Designing a minibinder for histone-lysine N-methyltransferase 2C-like isoform X1

How can a small protein grip a surface where greasy side chains, charges of both signs and exposed backbone lie side by side? It has to cover the nonpolar parts while giving a partner to the polar groups it takes away from water. That is the problem posed by this target, histone-lysine N-methyltransferase 2C-like isoform X1 from Ecdysozoa, possibly represented here by a single domain. Every structure and binding effect described is predicted by computation, not measured.

The target sequence: MKQEWRNNVWLGRSQIQGLGLYAKKDIEKHTMIIEYTGLIIRNQIADRNERIYEQHNRGIYMFRLDDNRIIDATLQGGLARYINHSCDPNCFTDCVQIDRENKILIIASRKIQKGEELSYDYKFDVEDDQHKIPCLCGAANCRKWMN

The starting binder, 84 residues long: MPEPYPRRGNSEMDKIFAEIWANVIDDPEEVRKKLRNLSDADFREFAESVLAIYLDVDDEDTQRVVRKLLKIVKEVEMERILRQ

Modelled complex:
Amino acid sequence: MKQEWRNNVWLGRSQIQGLGLYAKKDIEKHTMIIEYTGLIIRNQIADRNERIYEQHNRGIYMFRLDDNRIIDATLQGGLARYINHSCDPNCFTDCVQIDRENKILIIASRKIQKGEELSYDYKFDVEDDQHKIPCLCGAANCRKWMN
Amino acid sequence: MPEPYPRRGNSEMDKIFAEIWANVIDDPEEVRKKLRNLSDADFREFAESVLAIYLDVDDEDTQRVVRKLLKIVKEVEMERILRQ
């Protein structure tokens, strides 16, 4: 599965924010595209790392794996960390168990044509105004905030 | 329940990274200029990110860009060290 995703995506300048991933070929609905990888850490370590990253104005790339564990892709992670949020996305995420390990997969929610930028709905909890993060996805139904 | 954490980006660094990435092949001197103008902290963050992409990437098109970018980063890093 890892070898198939490297033939299906490329990393480039995003139309949304920063870098993004693009479909290198047509991708059929429900195809597993890429795994969200990084260092698996517990909640307390993730909270400490987040504070350190904020102090250095560093971007934070994490994905909650379950109630107790987070994937921290900020310093060491795969290309899935560059997939941006959209309010009208072409992918979704799913947690699957492989060999008794939970993995986060990015999956096509519809057919994706070659050249489309990949995106999924981050589905963040609603935050107060001081913690709001602007959404730059440009979708007609954009919620204006990622959170 | 699996879900991403809030992404907290340095939006200026995101812009710079995207601009540098877009110009690595076509205008490497502009890339060097932008890298020279970064603070030491921002340059270190940029260099760490480039190395992380380089070590993880199997895609040939992405590798072409990141190999050239890593070379430029190392050149600018040497310039910064020799200046001290």

Each round mutates the current lead, initially this starting binder, and is compared with it.

What do Pro2Ile and Glu45Ala do in the first round? Loop residue Pro2 grazes target Arg64, and Glu45, in the third helix, rests against target Arg58. Computed binding is about the same, so neither is kept. Ile2 meets Arg64 more fully while Ala45 almost lets go of Arg58, possibly an even trade.

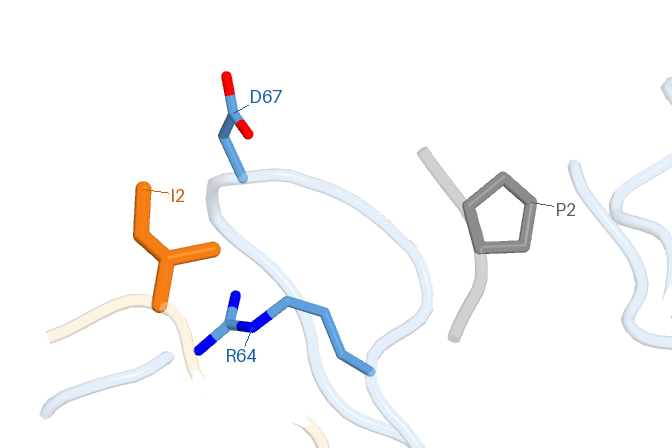
Pro2Ile near target Arg64 and Asp67, with the old binder laid onto the new pose; in close-ups the old side chain is gray, the new one orange and target residues blue. Only one of the repeated predictions is pictured each time, with dashes for its possible hydrogen bonds; the text counts only contacts that most of the models share.

How does Thr62Val fare? Thr62, in the fourth helix, hydrogen bonds to the backbone of target Leu11. The mutant underperforms in silico and is dropped. It cannot be placed reliably on the target. Valine has threonine's shape with a methyl replacing the hydroxyl, so the missing hydrogen bond is the likely cause.

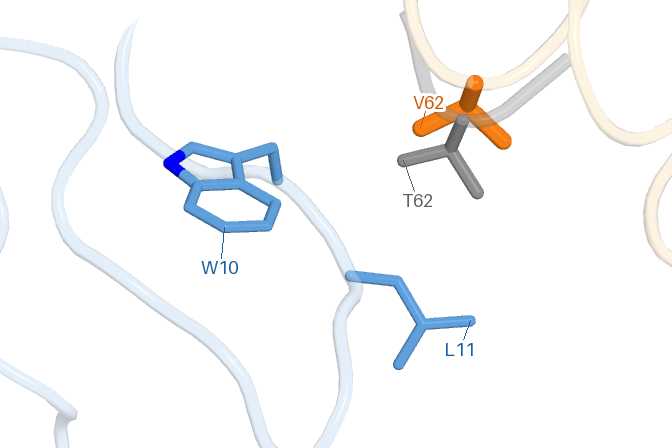
Thr62Val beside target Trp10 and Leu11.

What comes of Phe17Leu with Glu48Ser? Phe17, in the first helix, leans on target Leu19, and Glu48, in the third, forms a salt bridge with target Arg58. The score hardly moves, and the current lead stays. Leu17 still reaches Leu19, while Ser48 has no lasting partner, suggesting that this salt bridge is dispensable.

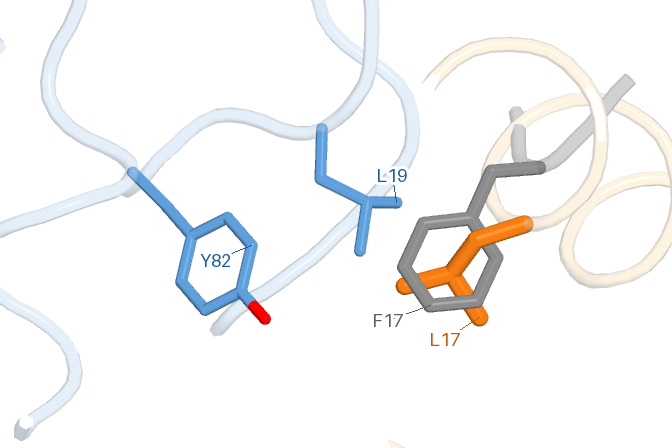
Phe17Leu with target Leu19 and Tyr82.

What about Tyr5Val and Glu45Gln? Tyr5, on the binder's strand, lies against target Met62, Arg64 and Ile70 and hydrogen bonds to Arg64; Glu45 touches target Arg58. Predicted binding is essentially unchanged, and both are set aside. Val5 contacts target Met62, Phe63 and Arg64, and Gln45 stays on Arg58. Neither the ring nor the charge appears essential in this pairing.

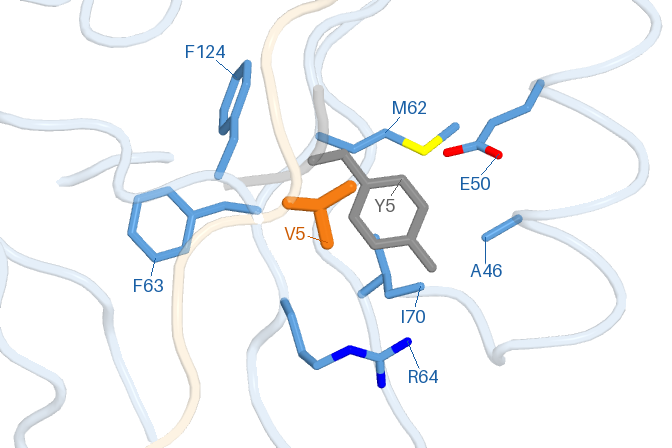
Tyr5Val among target Met62, Phe63, Arg64 and Ile70.

What follows from the charge reversal Glu19Lys? Glu19, in the first helix, only brushes target Arg13. The mutant performs on a par with the current lead in silico and is not kept. Lys19 is just as peripheral, probably too loosely engaged for its charge to matter.

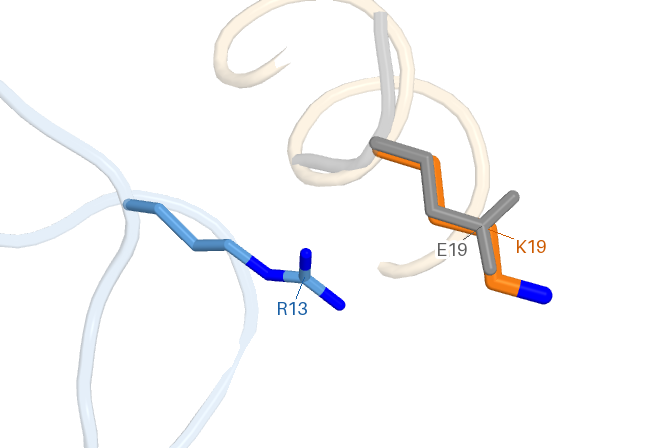
Glu19Lys near target Arg13.

How do Tyr5Phe and Ala18Trp fare together? Tyr5 has its hydrogen bond to target Arg64 and its neighboring contacts, while Ala18, in the first helix, sits against target Arg13 and Gly18. The pair is predicted to weaken binding and is discarded. No dependable pose emerges. Since valine is tolerated at position 5, crowding by Trp18 is the likelier cause, though it is not tested alone.

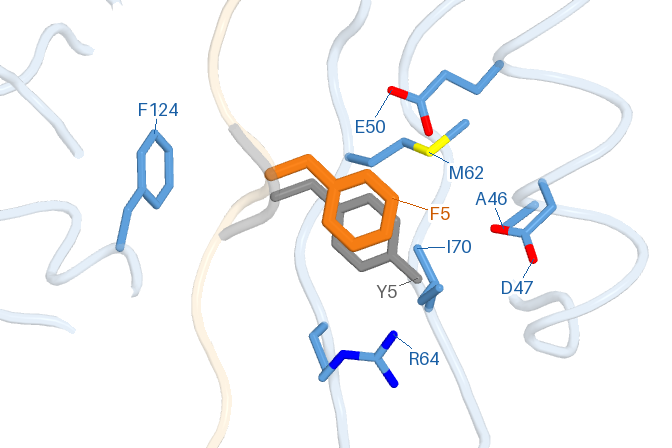
Tyr5Phe with target Asp47, Met62, Arg64 and Ile70.

What happens with Glu3Arg, Arg8Lys, Ala41Glu and Asp59Glu? Strand residue Glu3 lies near target Asp125, a like charge, and loop residue Arg8 contacts target Ile60 and pairs with Glu54. Ala41, in the third helix, has no regular partner, while loop residue Asp59 touches target Trp10 and pairs with Lys24. Computed binding goes up, and this becomes the current lead.

Arg3 forms a salt bridge with Asp125 and a backbone hydrogen bond with target Arg64, and Lys8 bonds backbone to backbone with Ile60. Glu41 reaches target His56, while Glu59 keeps its predecessor's partners and adds target Arg6 and Val9. Turning repulsion into attraction at position 3 plausibly helps, but the credit belongs to the group.

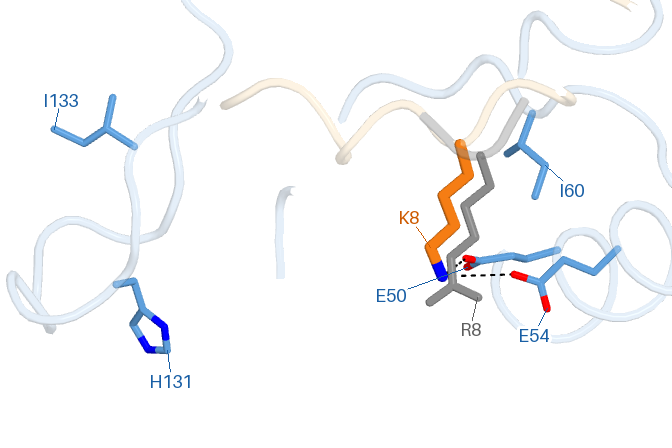
Arg8Lys near target Glu50, Glu54 and Ile60.

What does Ser11Tyr do? Ser11, in the first helix, makes no consistent contact with the target. The mutant outperforms the current lead in silico and replaces it. Tyr11 lies against target Gln17 and Ile133, probably covering surface that serine is too short to reach. Elsewhere, binder Tyr5 gains a backbone hydrogen bond with target Met62, and binder Asp56 pairs with target Arg6.

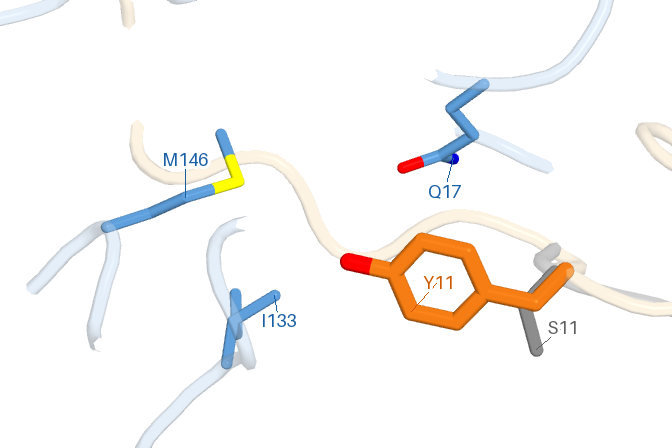
Ser11Tyr with target Gln17, Ile133 and Met146.

What is the effect of Lys8Leu and Asp14Leu? In the current lead, Lys8 pairs with target Glu50 and touches Ile60, and Asp14, in the first helix, hydrogen bonds to target Gln17. Computed binding goes down sharply, and both are rejected. The pose becomes uncertain. Leucine can replace neither polar interaction, so either loss could be responsible.

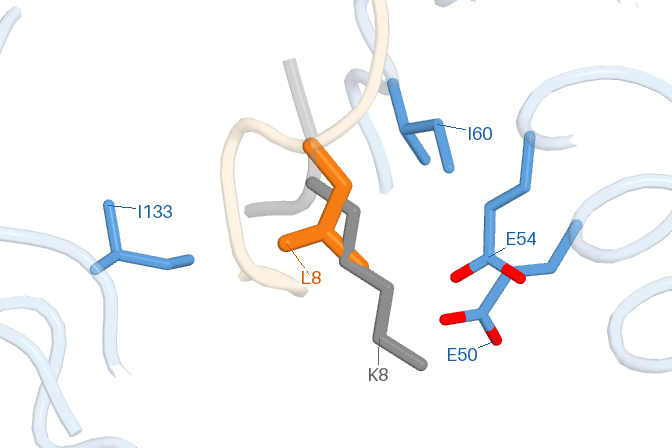
Lys8Leu near target Glu50, Glu54 and Ile60.

How about Arg3Lys and Glu41Gln? Arg3 holds target Asp125 by charge and Arg64 through the backbone, while Glu41 rests on target His56. The score is about level, so the current lead stands. Lys3 preserves both interactions, and Gln41 adds a hydrogen bond to the His56 backbone. Either positive residue seems to serve at position 3.

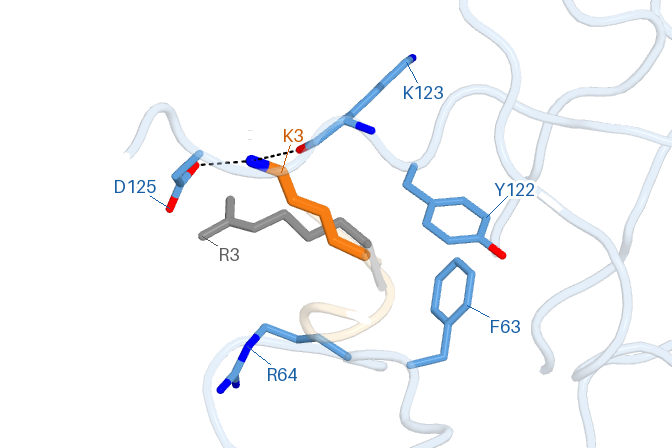
Arg3Lys with target Arg64 and Asp125.

What do Glu45Tyr and Asp58Glu bring? Glu45 lies against target Arg58, and loop residue Asp58 skims target Lys2 and Arg6. No real change in binding is predicted, and neither is retained. Tyr45 also lies against Arg58, and Glu58 only skims target Gln3 and Asn7, so apparently neither adds a useful interaction.

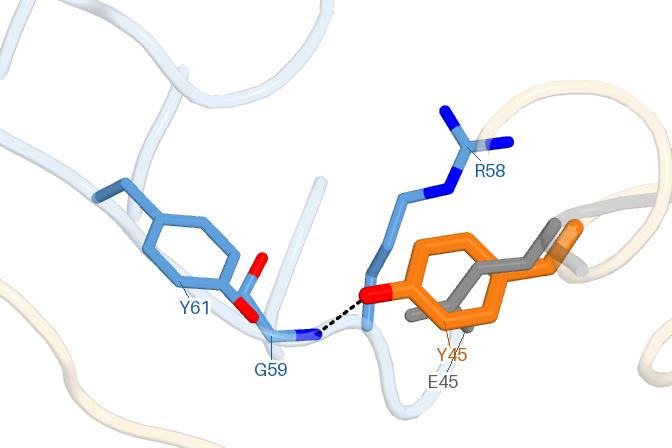
Glu45Tyr with target Arg58, Gly59 and Tyr61.

What results from Met1Leu, Glu41Ala, Asp56Glu and Glu59Arg? Met1, at the chain's tip, grazes target Arg64 and Asp66, and Glu41 touches target His56. Asp56, in the third helix, pairs with target Arg6, and Glu59 with target Lys24 beside Trp10. The set is expected to hurt greatly and is dropped. It yields no trustworthy pose. Arg59 would bring a positive charge toward Lys24, a plausible cause, though the other mutations may contribute.

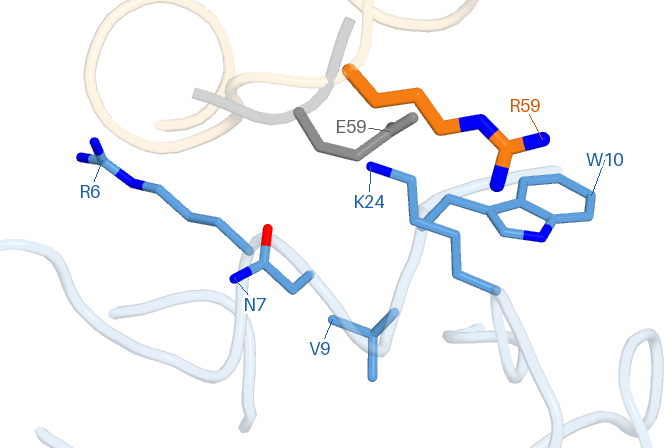
Glu59Arg near target Arg6, Trp10 and Lys24.

How do Ala18Gly and Glu45Asn perform? Ala18 touches target Gly18, and Glu45 leans on target Arg58. The pair is superior by the score and becomes the current lead. Gly18 of the binder makes only glancing contact, while Asn45 hydrogen bonds to Arg58 and the backbone of target His56. Its short amide may reach partners that alanine, glutamine and tyrosine miss, although the glycine could also contribute.

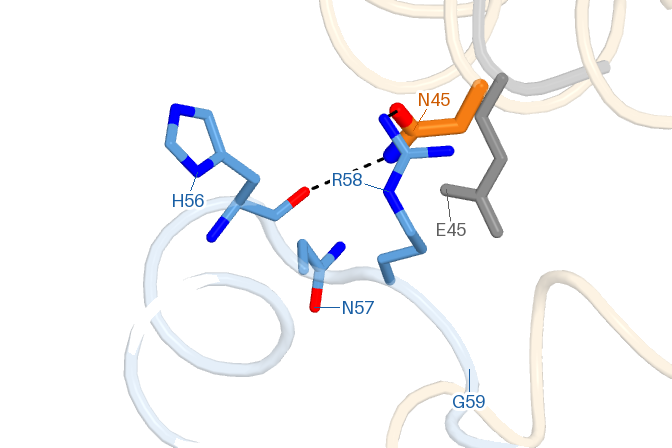
Glu45Asn with target His56, Asn57 and Arg58.

What comes of Phe17Trp and Glu19Ser? Phe17 contacts target Leu19, and Glu19 sits at the fringe of target Arg13. The design is inferior by the score and is not kept. The new residues have the same partners, but binder Ile53 loses contact with target Leu11, and binder Glu59 loosens against target Trp10 and Lys24. Since position 19 tolerates lysine, the bulkier Trp17 may be disturbing the fit.

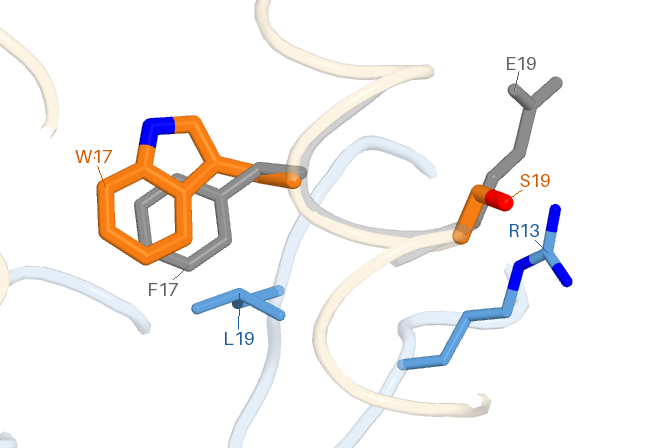
Phe17Trp and Glu19Ser with target Arg13 and Leu19.

What happens with Pro4Trp, Lys8Asp, Ala22Met and Asp42Ala? Strand residue Pro4 nestles among target Phe63, Tyr120, Tyr122 and Phe124, and Lys8 now hydrogen bonds to target Asn84. Ala22, in the first helix, touches target Arg13, and Asp42, in the third, bonds to target Asn57. These mutations are predicted to weaken binding greatly and are discarded.

The binder shifts, with Trp4 moving to target Gln17, Tyr61 and Met146. Met22 stays on Arg13, but Asp8 and Ala42 lack steady partners, and binder Tyr5 leaves target Met62 and Ile70. Tryptophan may be too large for proline's niche, and Asp8 may be repelled by the target's nearby glutamates.

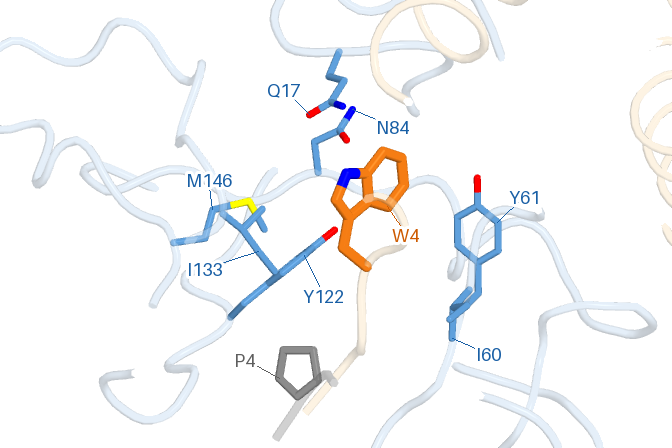
Pro4Trp with target Gln17, Tyr61, Tyr122 and Met146, the old binder laid onto the new pose.

What do Pro6Ser and Asp58Val do? Strand residue Pro6 rests on target Tyr122 and Phe124, while Asp58 only brushes target Asn7. The pair is expected to help and becomes the current lead. Ser6 hydrogen bonds to target Glu50 and, through its backbone, to Met62. Binder Arg7 takes over the aromatic contacts, and Val58 settles against target Arg6. Serine has the backbone NH that proline lacks, which may improve strand pairing, but Val58 could share the credit.

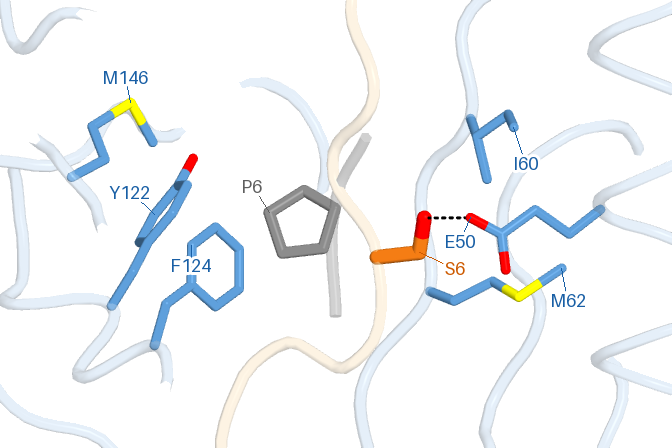
Pro6Ser among target Glu50, Met62, Tyr122 and Phe124.

How do Tyr11Trp, Phe17Leu, Asp42Ala and Glu59Asn fare? Tyr11 touches target Gln17, Phe17 touches target Leu19, Asp42 grazes target Asn57, and Glu59 pairs with target Lys24 beside Trp10. The design underperforms by a wide margin in silico and is rejected. Trp11 and Leu17 keep their predecessors' partners, and Ala42 disengages. Asn59 bonds to the backbone of target Val9 but forfeits the salt bridge, and binder Asn10 loses its bond to Asn57. These polar losses may matter, though no single cause can be assigned.

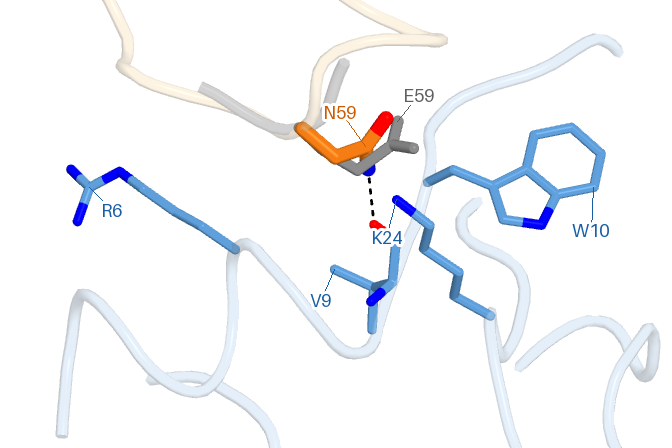
Glu59Asn with target Val9, Trp10 and Lys24.

The best design overall comes from round 16 and carries Glu3Arg, Pro6Ser, Arg8Lys, Ser11Tyr, Ala18Gly, Ala41Glu, Glu45Asn, Asp58Val and Asp59Glu. It far outperforms the starting binder in silico, with a confidently modelled interface.

Its sequence: MPRPYSRKGNYEMDKIFGEIWANVIDDPEEVRKKLRNLSDEDFRNFAESVLAIYLDVVEEDTQRVVRKLLKIVKEVEMERILRQ

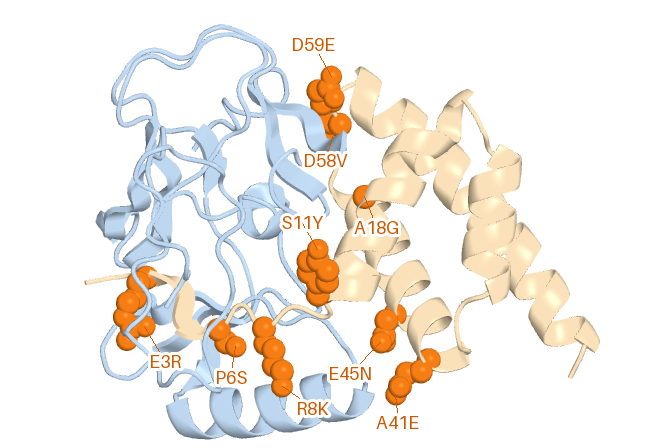
The final complex, with the target pale blue, the binder pale orange and side chains that differ from the start as orange spheres.

So what does this target want from a binder? The predictions favor a strand that pairs with the backbone of target Ile60, Met62 and Arg64. Along that stretch they favor a positive residue at binder position 3 for target Asp125, compact Pro4 among the aromatic rings, serine at 6 for target Glu50, and a positive residue at 8 near target Glu50 and Glu54.

On the binder's helices, they favor tyrosine at 11 against target Gln17, a small residue at 18, asparagine at 45 for target His56 and Arg58, and Thr62's hydroxyl for the backbone of target Leu11. Binder Phe17, Trp21 and Ile53 cover the nonpolar patch around target Leu11, Leu19 and Tyr82, though the last two binder residues are never varied. In the loop, valine at 58 meets target Arg6, and an acid at 59 meets target Lys24.

The predictions disfavor valine at 62, and designs with tryptophan at 4, 17 or 18 or without the charge at 8 or 59. Only the effects at 11 and 62 are isolated by single mutations, so the other preferences are less certain.